Engineer: What surface does this antibody Fv cover on the target, a DUF6968 domain-containing protein from Pseudonocardiaceae? Here are the sequences.

Target: MDEHFPTEVVASRKLVGPNGPITVSIGRPRPFDETDPEGDHHCPVRIEGLEEDPVDLSVAGVDSLQALILALGAIGDRVGSARQDLSFLGRPELGLLASQRVSPESTVLSVRMSTA

Starting design: VH: EVQLVESGPALVKPTQTLTLTCSFSGFSASSSKLFLSWIRQPPGKALEWLALIPLGSNSNYITYSSSLKTRLTISKDTSKSQVVLTMTNMDPVDTATYYCARMVRTGYYFYYYFDLWGRGTLVTVSS VL: QPVLTQPPSASGTPGQRVTISCSGSSSNFGNLVVSWYQQVPGTAPKLLIYGDSFRSSGVPDRFSGSKSATSASLAISGLQSEDEADYYCAAHEEYSPTNIVFGGGTKLTVL

Predicted complex (target, then binder):
Amino acid sequence: MDEHFPTEVVASRKLVGPNGPITVSIGRPRPFDETDPEGDHHCPVRIEGLEEDPVDLSVAGVDSLQALILALGAIGDRVGSARQDLSFLGRPELGLLASQRVSPESTVLSVRMSTA
Amino acid sequence: EVQLVESGPALVKPTQTLTLTCSFSGFSASSSKLFLSWIRQPPGKALEWLALIPLGSNSNYITYSSSLKTRLTISKDTSKSQVVLTMTNMDPVDTATYYCARMVRTGYYFYYYFDLWGRGTLVTVSS
Amino acid sequence: QPVLTQPPSASGTPGQRVTISCSGSSSNFGNLVVSWYQQVPGTAPKLLIYGDSFRSSGVPDRFSGSKSATSASLAISGLQSEDEADYYCAAHEEYSPTNIVFGGGTKLTVL
């Protein structure tokens, strides 16, 4: 039984919140069935410091790319729904994706970020 | 014909380990889109989710109810088209109908739901 | 874990429209995806609605689902005596097959 966040963190971001630092981490997408590398994948997500307990998500996609993209969206949606005054590098723009479903079959993901 | 059938003891004594088997038929266990879950319902009370296991080979993804995880183990034998739940240290409060259910997703989008349920099996834990 | 709250009972007369609510205890409820199940007493649950609002195959169009940031609703129009049952909402995290949580259930009585 695998209840632990995978040890391979592919990307992370630290945010500053009213109750201390928040860390978002995304792990390597993996197939649900290792013998079917072309099947659905899951992408592990952990958000620490946002809530009393760590938030662990396993975000699905039809392949590794979709699982990764949707995991980035889920991170942004979860952080945004907490409605906390958060900052990244001293600014309120967190550089996280936000998702908006535009039809039953499609979602728009967007981000505003400083490149300076 | 697509079916799920639960089997196991109707009566267990306190402290015993319960073993339940879900036998499935009429669909392939080789899909990365399919999961089997155990859900229980005490008499006259609400549904409670217990565990989830993907049906594909060499699955590395199993989840349990956080409140019961130390007592639960879910496993599968795809050659027999079976999923097995064990629950240790049974107590009279664990008396319930135990359902196995198939969880699926729709096409391109990840709406998950239980589309197929077994008839359930009542397990009584004597006092 | 999120707690899904439903009214314990609801009632209506044949032909009426009845709604059953499902609300979450978490600010994250808006990101959850809701499904609805019907359970006739003595039988297993049956899927009615998935993905907040999509009817399962074979479910009459008088059953409909909706969802907002704080709650979900199952509506039954043209109420019929066979609709008398227990109704459960369930929710999962967006794009995630894990940690399904059920509401406490609503007993619908058709008067």

Analyst: It spans an acidic loop around F32 and D40, the strand from L57 to G61, a helical face bearing R78 and S81, and the stretch from R101 to E105. Numbering is sequential along each chain. Binder residues are marked HC (heavy chain) or LC (light chain), and unmarked ones are the target's. Every structure and binding effect here is computed, not measured.

Engineer: Is the mutant with HC S32->T, HC Y61->F and LC S27->K an improvement or a regression?

Analyst: A large predicted regression. Originally, HC S32 and LC S27 hydrogen-bond to the backbone of D40 and S81 respectively, while HC Y61 rests against F32 and S58. The mutations could disturb all these sites, but the mutant has no reliable placement to show which matters.

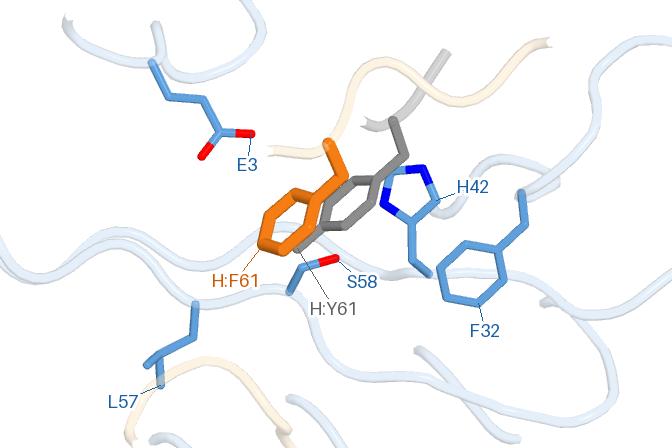
HC Y61->F near F32, H42 and S58, with the old side chain gray, the new one orange and target residues blue. Dashes in these pictures mark polar contacts in a single prediction; the text goes by what most predictions agree on, which may be fewer bonds.

Engineer: Are HC R105->H and LC N31->P likely to harm binding?

Analyst: Yes, they are predicted to. In the third HC loop, histidine reduces a salt bridge with D40 to a hydrogen bond. Proline touches R78 and S81 but cannot donate hydrogen bonds as LC N31 does to D77 and S81. New contacts elsewhere, including a salt bridge from HC K33 to D40, apparently don't compensate.

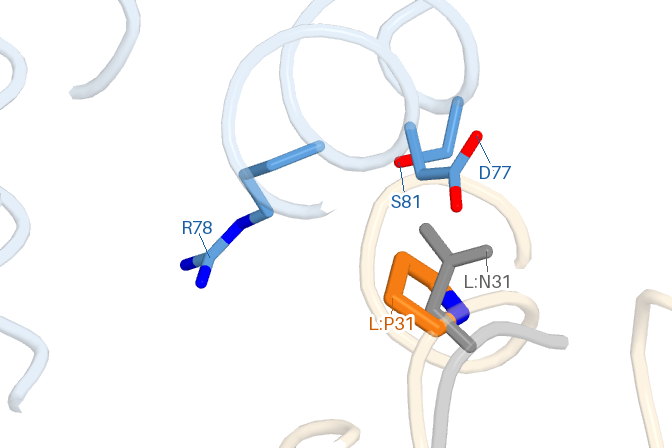
LC N31->P beside D77, R78 and S81.

Engineer: What do HC Y109->D and HC F110->L do to complex formation?

Analyst: They are predicted to leave it about unchanged, so the starting design stays. HC Y109 lies against P104 and E105, bonding to the latter's backbone, and HC F110 covers A60 through V62. Both replacements only graze the target, which suggests these rings aren't essential.

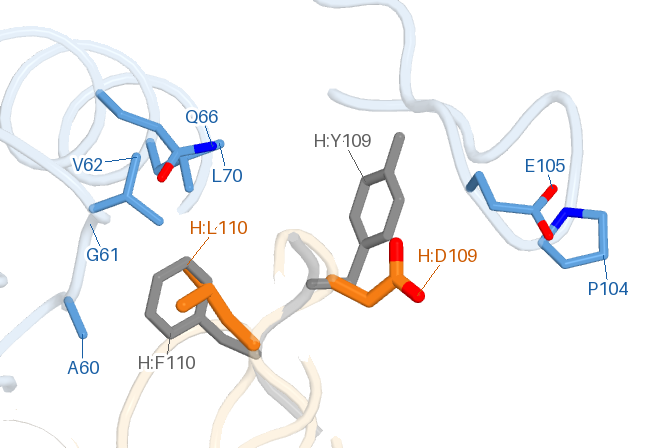
HC F110->L and HC Y109->D with A60, G61, V62, P104 and E105.

Engineer: Is HC Y109->R with LC N28->D a step forward or back?

Analyst: A long step back in predicted binding, with no dependable pose. LC N28, in the first LC loop, touches R78 and hydrogen-bonds to S81. Aspartate would lose its hydrogen-bond donor, and arginine would put positive charge near R101 as well as E105. Either could be responsible.

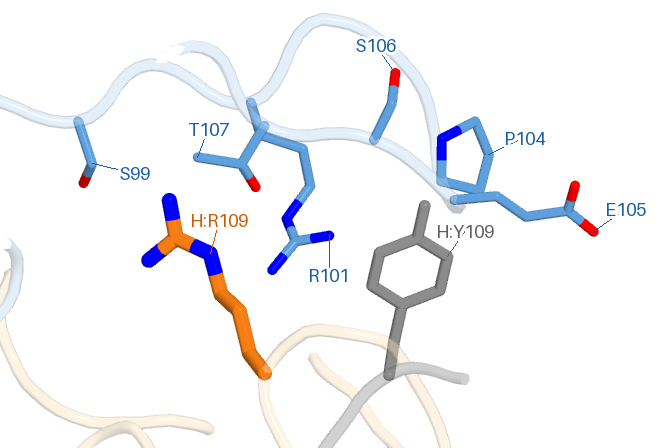
HC Y109->R overlaid on the earlier pose near R101, P104 and E105.

Engineer: Would HC S32->Y, HC Y61->D and HC Y109->L hurt binding?

Analyst: Yes, that is the prediction. The new tyrosine keeps the D40 backbone bond and leucine touches E105 and S106, but aspartate hardly reaches F32 or S58. The binder shifts, losing other contacts with F32, D33 and T35. A small acid seems a poor substitute for a ring against F32, though it isn't tested alone.

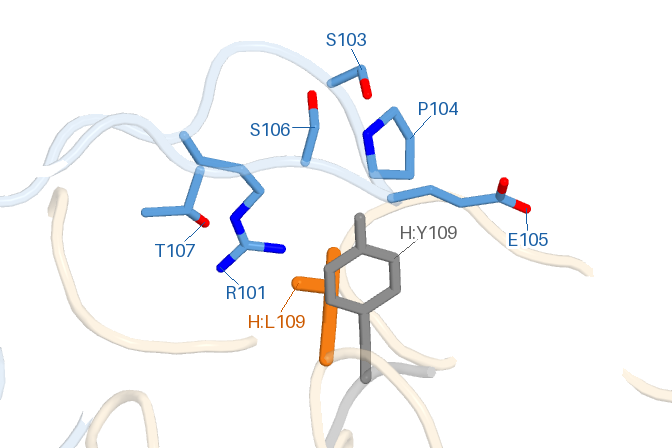
HC Y109->L beside P104, E105 and S106.

Engineer: How does the complex fare with HC N58->Q and LC N28->D?

Analyst: Its formation is predicted to be strongly disfavoured, and no trustworthy pose emerges. HC N58, in the second HC loop, sits against T35, where glutamine may be too long. Both mutants with LC N28->D fare this badly, so suspicion falls there, perhaps because it adds negative charge near D77.

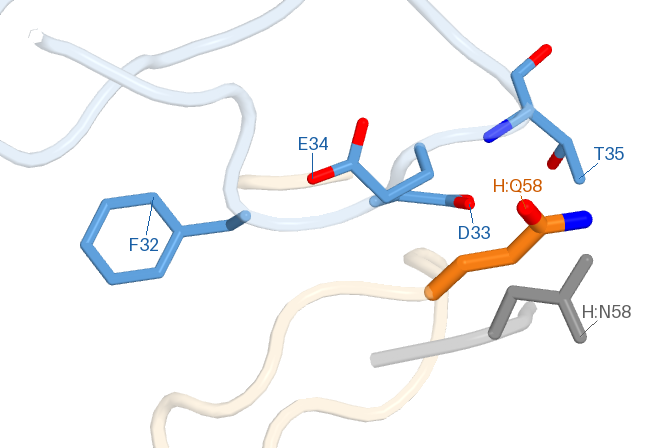
HC N58->Q overlaid on the earlier pose near D33, E34 and T35.

Engineer: Do HC Y111->G and LC Y95->F make things better or worse?

Analyst: Much worse, by prediction, and the binder's position is uncertain. Glycine removes the side chain of HC Y111, which hydrogen-bonds to R101, and may loosen the loop. Phenylalanine could in principle keep LC Y95's packing on V59 and L70, so I suspect the glycine more, without proof.

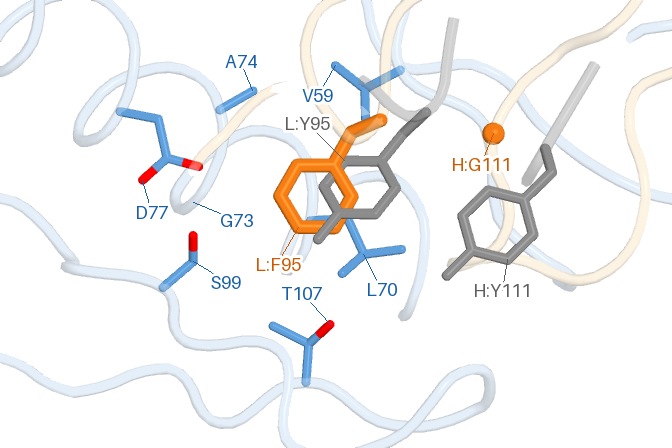
LC Y95->F and HC Y111->G with V59, L70 and T107.

Engineer: Is HC S32->T with LC Y95->R likely to be harmful?

Analyst: Yes, binding is expected to weaken. Threonine loses serine's bond to the D40 backbone. Arginine, in the third LC loop, keeps the backbone pairing with A60 and the L70 contact and bonds to T107, but gives up V59. That greasy patch probably suits a ring better than a charge.

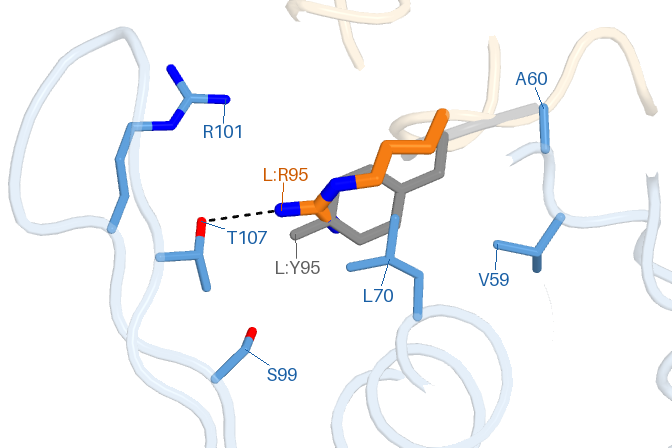
LC Y95->R among V59, A60, L70 and T107.

Engineer: What is the outlook for the complex with HC S32->K, LC F54->Y and LC E93->D?

Analyst: It is predicted to be strongly disfavoured. Lysine trades the D40 backbone bond for a salt bridge with D36, and neighbouring contacts with F32, D33 and T35 go. Tyrosine still rests on P104. Aspartate, shorter than glutamate, loses the R78 salt bridge and the packing on L57, so reach seems to matter as well as charge.

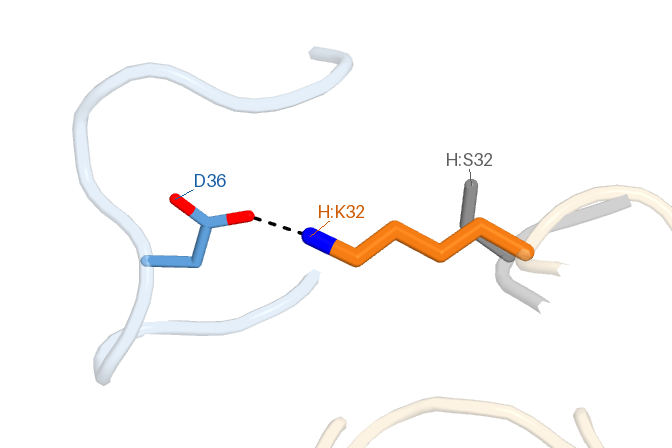
HC S32->K near D36, with the old binder overlaid on the new pose.

Engineer: Are LC S27->P and LC S96->A a gain or a loss?

Analyst: A large predicted loss, without a credible pose. These serines hydrogen-bond to the backbone of S81 and S58 respectively. Neither replacement has a hydroxyl, and proline also constrains its loop, so the mutant plausibly loses its hold at both sites.

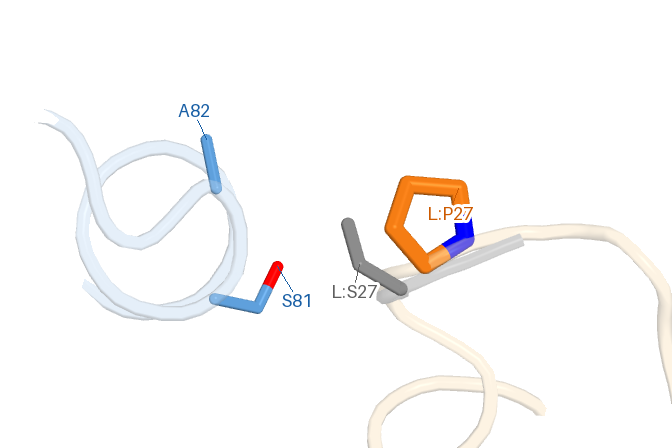
LC S27->P overlaid on the earlier pose beside S81 and A82.

Engineer: Should I expect harm from HC Y112->F, LC N28->Y and LC G30->A?

Analyst: No, they are predicted to help, and this becomes the best design so far. HC F112 settles against A60, which the tyrosine only brushes. LC Y28 gives up asparagine's bond to S81 but both packs and hydrogen-bonds with R78, a natural pairing for tyrosine and arginine. Neither residue at LC position 30 makes steady contact. Elsewhere, LC Y95 gains a bond to T107. The credit can't be divided among the mutations.

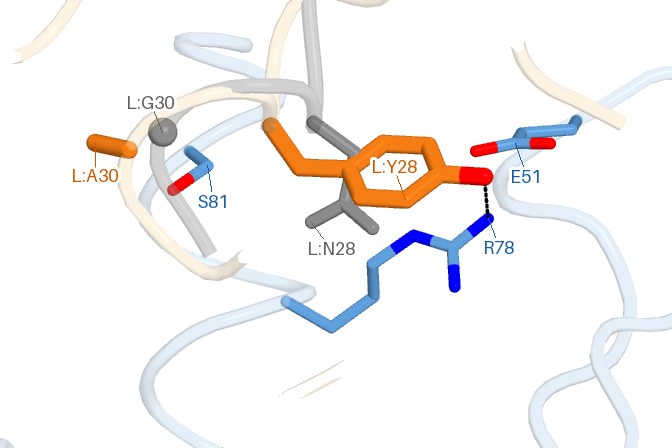
LC N28->Y and LC G30->A near E51, R78 and S81.

Engineer: On that new base, how do HC K33->R, HC N60->D and LC T98->S affect complex formation?

Analyst: It is predicted to be disfavoured, despite new salt bridges from HC R33 to D40 and HC D60 to R30. Serine keeps the S58 backbone bond but lacks threonine's methyl and loses the packing on H4 and L57. HC Y109 also loses its E105 bond. Exposed salt bridges may simply repay too little.

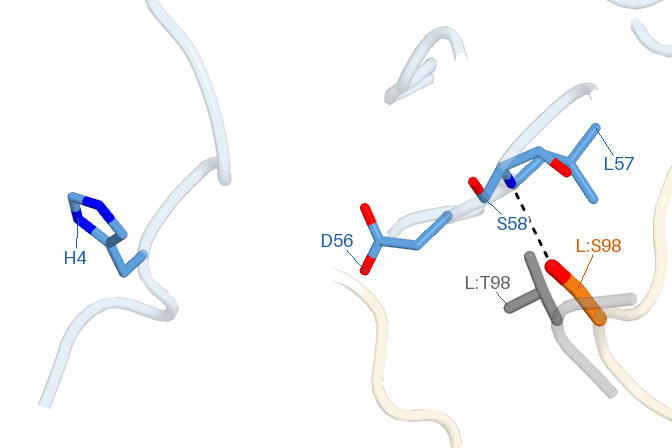
LC T98->S beside H4, L57 and S58.

Engineer: Do HC F35->L and LC D52->Q improve on the best design so far?

Analyst: No, they are a large predicted regression. Leucine loses the ring's contact with F32, and HC Y61 comes off F32 too. Neutral glutamine, in the second LC loop, loses the salt bridge that LC D52 makes with R101 in that design. Either loss could matter.

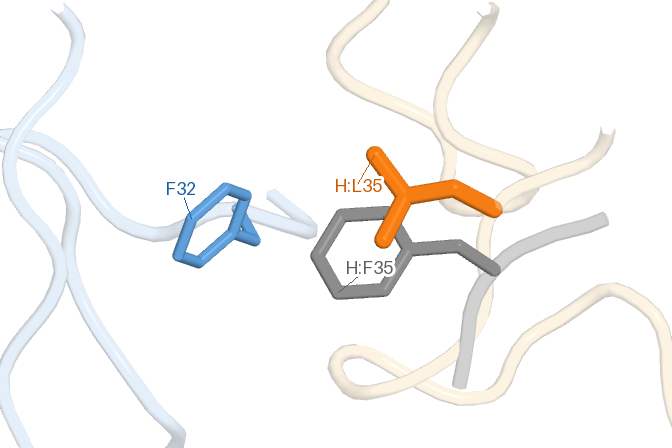
HC F35->L beside F32.

Engineer: Are HC Y109->G and LC S56->A likely to be detrimental?

Analyst: No, they are predicted to be beneficial, and both join the best design so far. The tyrosine's contacts with E105 and S106 go, but the glycine backbone hydrogen-bonds to R101, and HC Y108 now lies against P104 and E105. Glycine's flexibility may allow that rearrangement. LC position 56 has no steady contact before or after, though an indirect contribution remains possible.

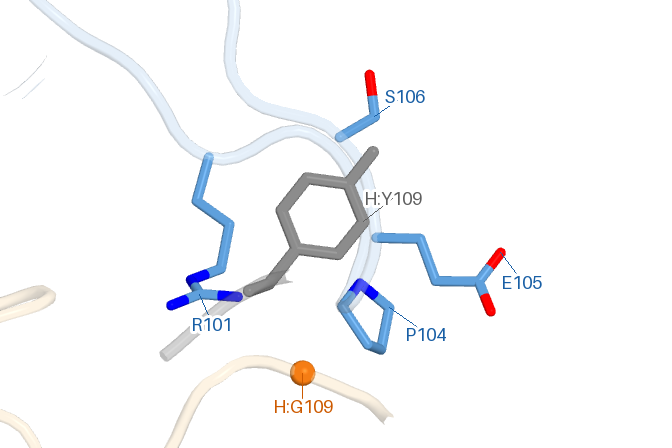
HC Y109->G with R101, P104, E105 and S106.

Engineer: What happens to the complex with HC S57->N, HC Y61->H and HC F112->A?

Analyst: Its formation is predicted to be far less favourable. Asparagine loses HC S57's backbone bond to D33. Histidine keeps F32 but not the tyrosine's contacts with H42 and S58, and alanine loses what is by now only a light touch on A60. The binder shifts and HC S32 leaves D40, suggesting these loop contacts depend on one another.

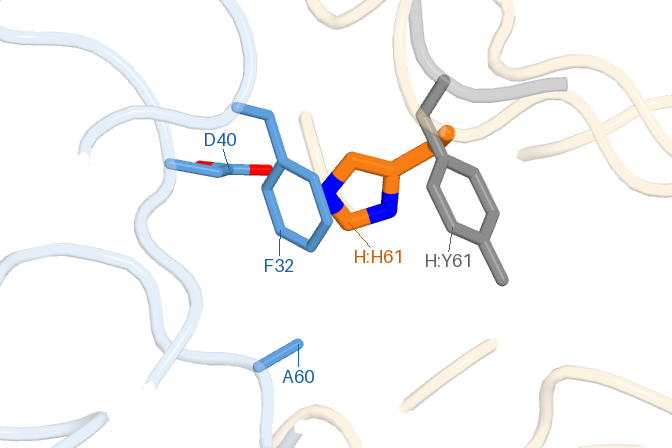
HC Y61->H near F32, D40 and A60, with the old binder overlaid on the new pose.

Engineer: Is HC G56->A with HC M103->F an advance or a setback?

Analyst: A large predicted setback. Alanine presses on D33, which glycine only skims, while HC S57 loses its D33 bond and HC P54 leaves F32. The turn may need glycine's freedom. HC position 103 has no steady target contact either way, so contacts can't explain its part.

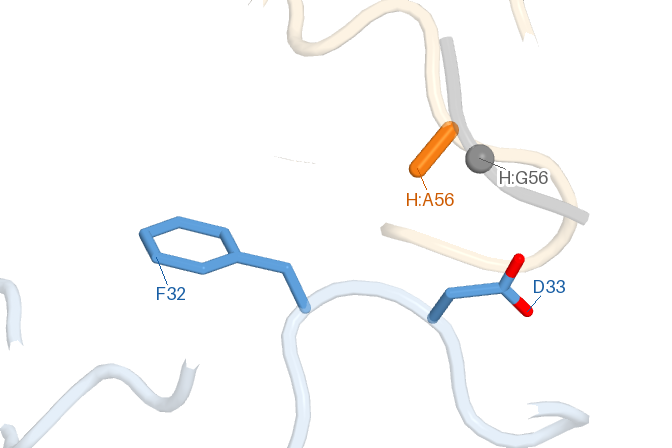
HC G56->A beside F32 and D33.

Engineer: Which design is best overall?

Analyst: The one carrying HC Y109->G, HC Y112->F, LC N28->Y, LC G30->A and LC S56->A. Its predicted binding is far better than the starting design's, and its modelled interface is confident.

Final design: VH: EVQLVESGPALVKPTQTLTLTCSFSGFSASSSKLFLSWIRQPPGKALEWLALIPLGSNSNYITYSSSLKTRLTISKDTSKSQVVLTMTNMDPVDTATYYCARMVRTGYGFYFYFDLWGRGTLVTVSS VL: QPVLTQPPSASGTPGQRVTISCSGSSSYFANLVVSWYQQVPGTAPKLLIYGDSFRASGVPDRFSGSKSATSASLAISGLQSEDEADYYCAAHEEYSPTNIVFGGGTKLTVL

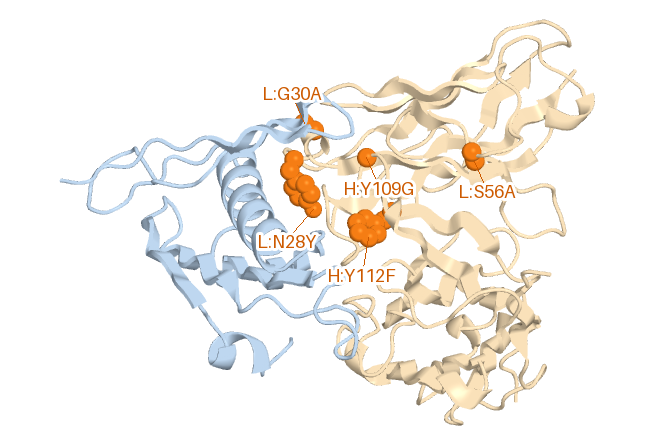
The final complex, with the target pale blue, the binder pale orange and changed side chains as orange spheres.

Engineer: So what does this target want from a binder?

Analyst: The mutations come in groups, so single positions are inferences. The predictions favor aromatic rings at HC F35 and HC Y61 around F32, and at LC Y95 against L70. They favor small hydroxyl side chains that bond to target backbone at HC S32, LC S27 and LC S96, with threonine at LC position 98 also covering L57. HC R105 supplies positive charge to D40, while R78 suits the long acid of LC E93 and the ring of LC Y28. R101 takes hydrogen bonds from HC Y111 and the backbone of HC G109, and a salt bridge from LC E94.

They argue against aspartate at LC positions 28 and 93, proline in the first LC loop, extra bulk at HC positions 32 and 56, and giving up packing or backbone bonds for new salt bridges.